User: The target is a YlbF family regulator: MSALDKAFEMCIELGKIVAQTEEYKRFKESEYKLLHDEEARSLIENLQVLQMENQKKKLAGLEPTKEEEDKLKDMEKLALQNPLVKVSHYSNTKFHELMKTISSKIKEGITSCEK

The starting minibinder has 64 residues: MTREEKIEEIKEIIAEFRPGGESPDDYLERLSDSQLDVLYELAAEAAEPGNFFKRRLLIAILAS

Where does it sit?

Model: On a helical surface. Binder F53 nestles among target L47, E76, L80 and V85, while F52 lies against target S88, H89 and N92. The binder's third and fourth helices cover target Q51 to L59, and its loops gather around target H96. All structures and binding outcomes here are computed predictions, not measurements.

User: Would G50→E with I61→V be a gain or a loss for binding?

Model: A predicted gain. Loop residue 50, which only grazed the target, now makes a backbone hydrogen bond with target H89. In helix 4, the smaller valine keeps target M52 but leaves Q55, while binder L57 and A60 pick up target Q55 and Q48, respectively. Either substitution could be responsible, and both enter the working design.

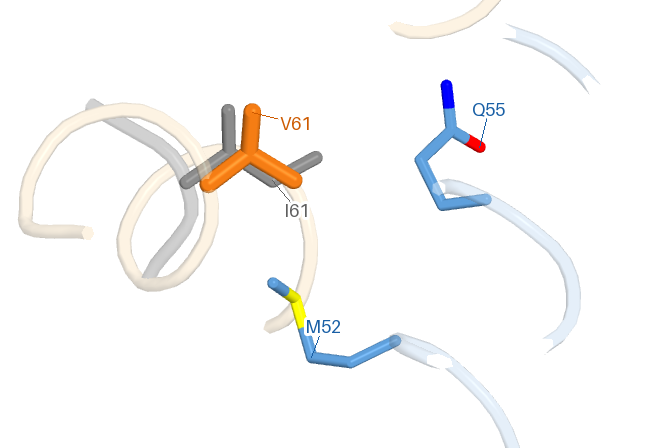
I61→V beside target M52 and Q55, with the old side chain gray, the new one orange and target residues blue. These views use one predicted model apiece and draw its polar contacts as dashes; the text follows the consensus of the predictions, so the two can differ.

User: Is the variant with F52→H and F53→H worse at binding than the working design?

Model: Yes, it is predicted to be far worse. Binder H52 keeps target H89 and N92 but loses S88, and H53 merely brushes target Q51 and E76. The smaller, more polar rings probably replace phenylalanine's hydrophobic packing poorly.

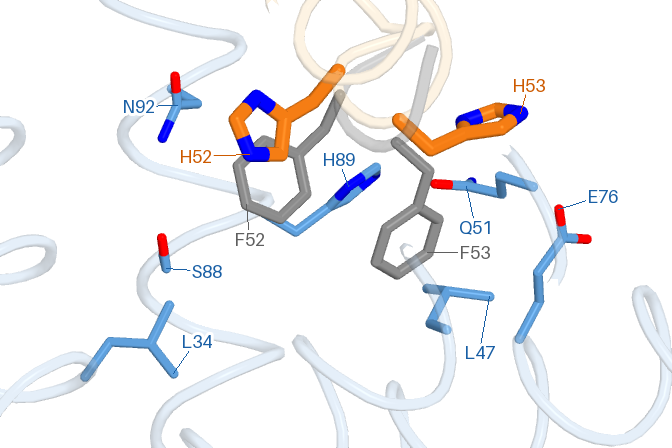
F52→H and F53→H among target L34, L47, Q51, E76, S88, H89 and N92.

User: Should I expect L39→M with Y40→L to boost binding?

Model: Yes, a boost is predicted. In helix 3, methionine reaches target L59, where leucine had no steady contact; position 40 has none before or after. The longer side chain may extend the hydrophobic patch, though its effect isn't isolated. Both are kept.

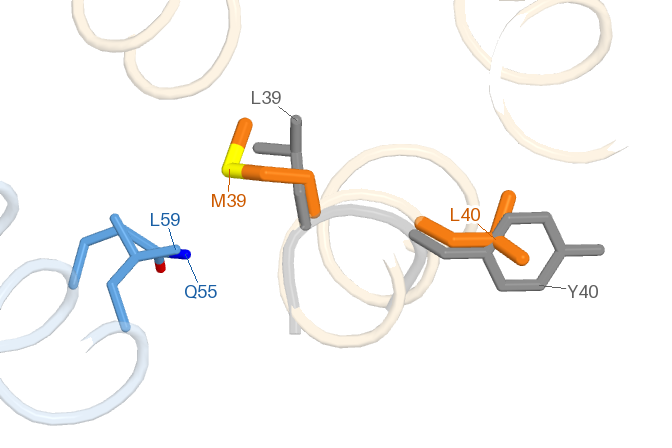
L39→M and Y40→L with target Q55 and L59.

User: Does F52→S with R55→H strengthen binding?

Model: No, predicted binding gets much weaker, and the binder cannot be placed reliably. In helix 4, F52 covered target S88, H89 and N92, while R55 hydrogen-bonded to target N92 and leaned on H96. The shorter replacements probably cannot span that surface.

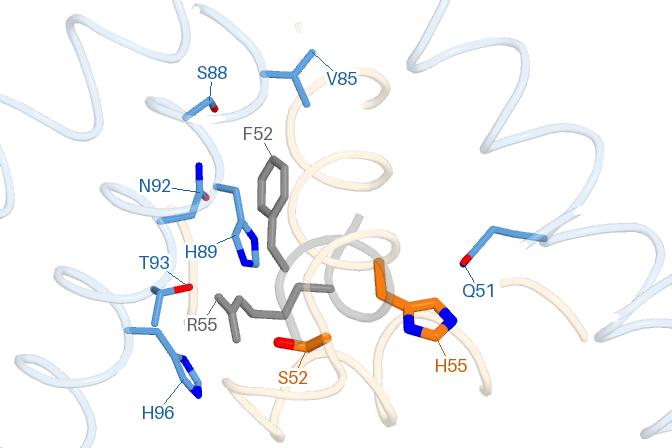
F52→S and R55→H near target S88, H89, N92 and H96.

User: In your view, is F53→R with A60→N a gain or a loss?

Model: Seemingly a large loss, with no dependable modelled arrangement. Arginine would bring a charge among target L47, L80 and V85, a plausible cause, though replacing binder A60 may also disturb packing against target Q48.

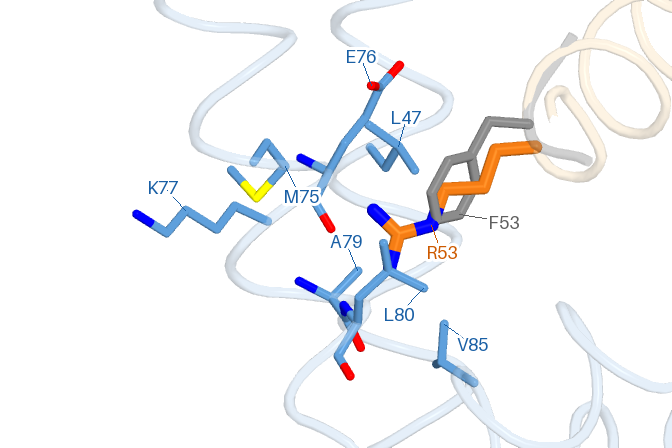
F53→R, laid onto the earlier design's pose, amid target L47, E76, L80 and V85.

User: Would V38→I with E50→Q be a gain or a loss?

Model: Neither one, by prediction. Isoleucine rests on target K58 and L59 as valine did. Glutamine retains the hydrogen bond to target H89, understandably for a backbone interaction. The working design keeps V38 and E50.

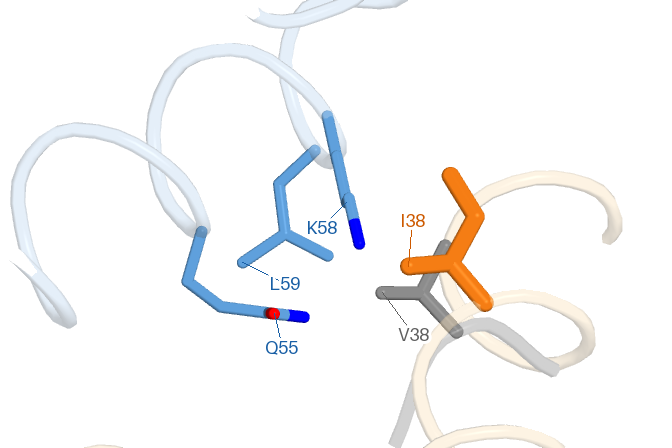
V38→I beside target Q55, K58 and L59.

User: Does the design with R18→Y and G20→D bind worse?

Model: No, it is predicted to bind better. Neither loop position makes steady target contact before or after, so the effect may be indirect. Nearby, binder E16 trades its salt bridge with target K100 for a hydrogen bond to H96 and packing against H96 and M99. Binder P19 and A47 lose contacts, leaving the cause unclear. Both substitutions carry forward.

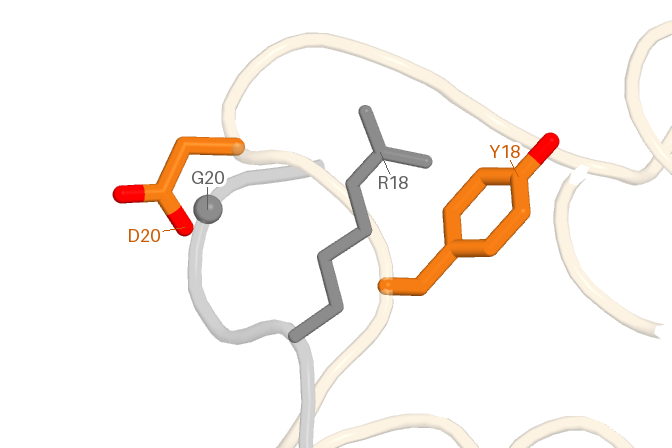
R18→Y and G20→D, with the old binder laid onto the new pose and no target residue close enough to draw.

User: Should I expect a boost from E16→T with P49→L?

Model: No, expect a steep decline. Threonine scarcely reaches target H96, while leucine preserves proline's contacts with target T93, H96, E97 and K100. Proline's rigidity may support the loop, but the contacts don't settle the cause.

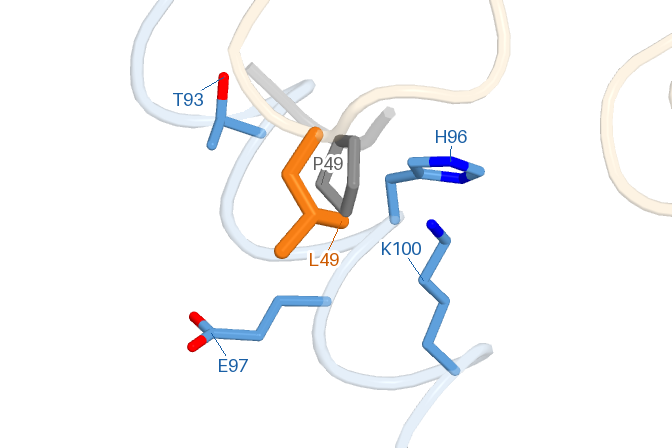
P49→L against target T93, H96, E97 and K100.

User: Does F17→M with F53→K strengthen binding?

Model: No, computed binding weakens sharply, and no trustworthy pose emerges. Binder F17 lay against target H96, and F53 filled the pocket lined by target I44, L47, L80 and V85. Like arginine, charged lysine probably suits that pocket badly.

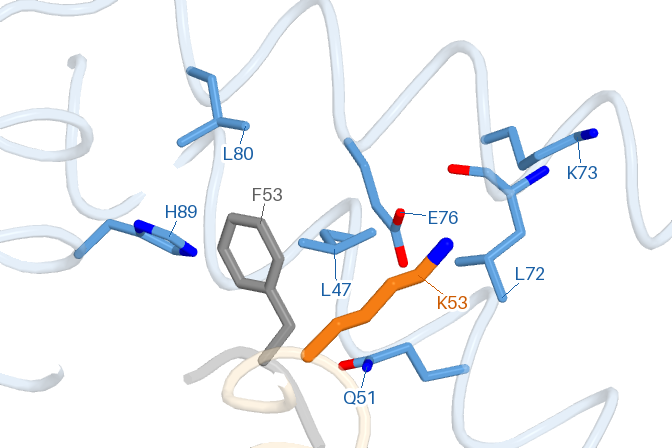
F53→K, laid onto the earlier design's pose, near target L47, Q51, E76 and L80.

User: How do you read P49→S with F53→L, gain or loss?

Model: A large predicted loss, with the binder's placement uncertain. Leucine is hydrophobic but may underfill the space F53 occupied, and serine may loosen the loop beside target H96. The two effects can't be separated.

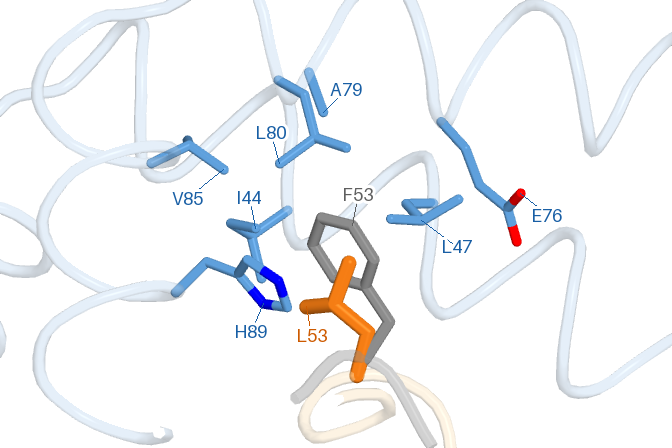
F53→L among target I44, L47, E76, L80 and V85.

User: Would V38→S with L57→Y be a gain or a loss?

Model: A heavy loss is predicted. Serine keeps target L59 but loses K58. In helix 4, tyrosine adds target Q48 to leucine's contacts with Q51 and M52, yet binder E16 and Q35 lose hydrogen bonds. Reduced packing at 38 or extra bulk at 57 may shift the fit.

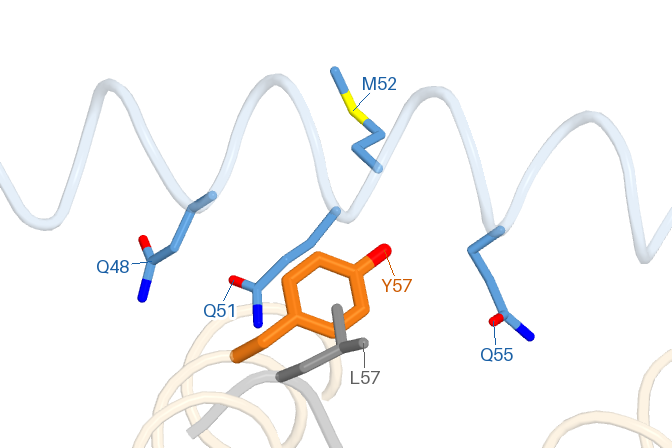
L57→Y beside target Q48, Q51, M52 and Q55.

User: Is V38→I with M39→L worse than the working design?

Model: Yes, modelled binding is worse. Isoleucine again preserves valine's contacts, but leucine at 39 lets go of target L59, and binder E16 also loses contacts. Since V38→I appeared tolerable earlier, losing methionine is the likelier cause.

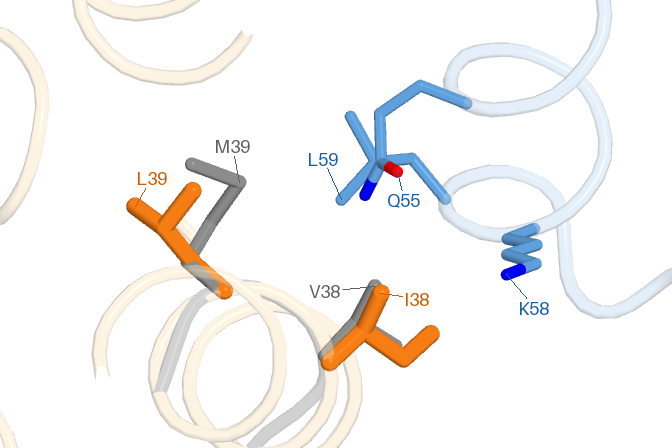
V38→I and M39→L with target Q55, K58 and L59.

User: Should I expect E16→S with A47→S to boost binding?

Model: No, expect essentially no change. Position 16 gives up target H96 and M99, and position 47, in helix 3, loses a faint touch on target K100. E16's contacts therefore look dispensable. Neither substitution is kept.

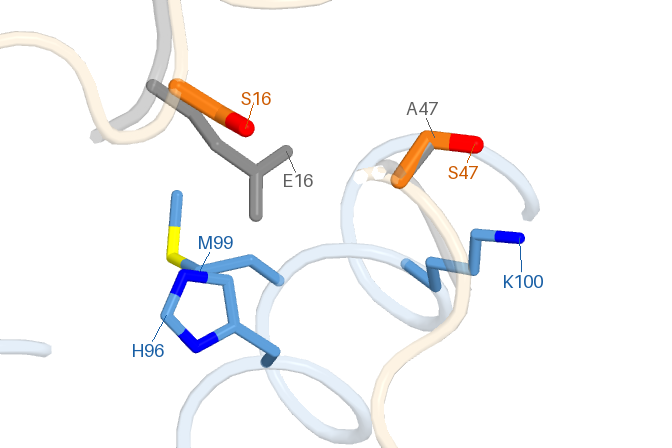
E16→S and A47→S near target H96, M99 and K100.

User: Does E16→Y with L42→Q strengthen binding?

Model: No, predicted binding gets weaker. Tyrosine keeps target M99 but not H96, and in helix 3 glutamine replaces leucine's packing on target Q55 with a hydrogen bond. Given that serine was tolerated at 16, the cost may lie in tyrosine's bulk or the lost leucine packing.

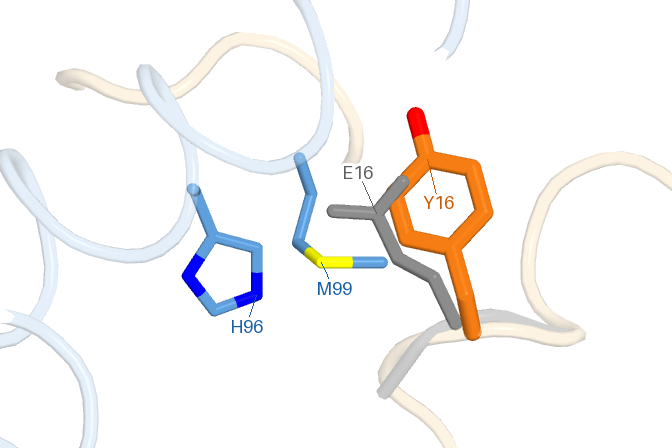
E16→Y beside target H96 and M99.

User: Would you judge F17→L with V61→A a gain or a loss?

Model: Seemingly a loss, going by the prediction. Binder residue 17 now only skims target H96, and residue 61 hardly reaches target M52. Both replacements are probably too small to maintain the earlier packing.

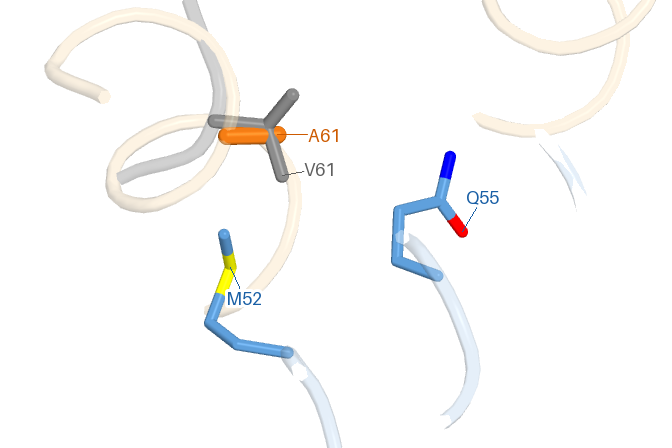
V61→A near target M52 and Q55.

User: Would F52→I with F53→Y be a gain or a loss?

Model: A large predicted loss, without a credible bound arrangement. Branched isoleucine may fit poorly where the flat ring met target H89 and N92, and tyrosine's hydroxyl may be hard to bury in F53's pocket.

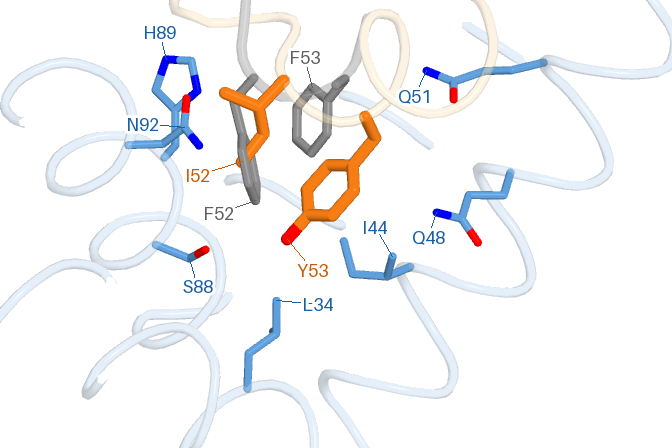
F52→I and F53→Y among target L34, I44, Q48, Q51, S88, H89 and N92.

User: Which design comes out best overall?

Model: The one carrying R18→Y, G20→D, L39→M, Y40→L, G50→E and I61→V. It is predicted to bind far better than the start, with a confidently modelled interface: MTREEKIEEIKEIIAEFYPDGESPDDYLERLSDSQLDVMLELAAEAAEPENFFKRRLLIAVLAS

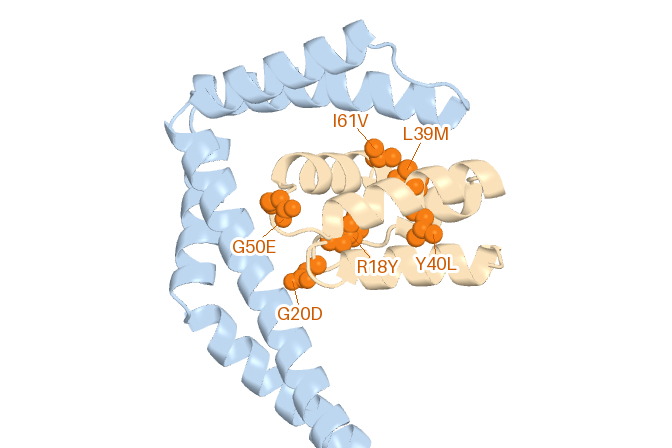
The final complex, with the target pale blue, the binder pale orange and side chains that differ from the start as orange spheres.

User: What does this target want from a binder?

Model: The predictions favor phenylalanine at binder 53, in the pocket of target I44, L47, L80 and V85, and at 52, against target S88, H89 and N92. Around target H96, they favor the binder's aromatic F17, rigid P49 and long, hydrogen-bonding R55. Along target Q51 to L59, they favor nonpolar side chains: binder V38, M39, L42, L57 and V61. Binder Y18 and D20 appear helpful together without steady contact, while 16 and 50 allow some variation.

They argue against charge at 53, replacing either phenylalanine even with a similar residue, and making the nonpolar contacts small or polar. Because substitutions come in pairs, each single-position preference remains an inference.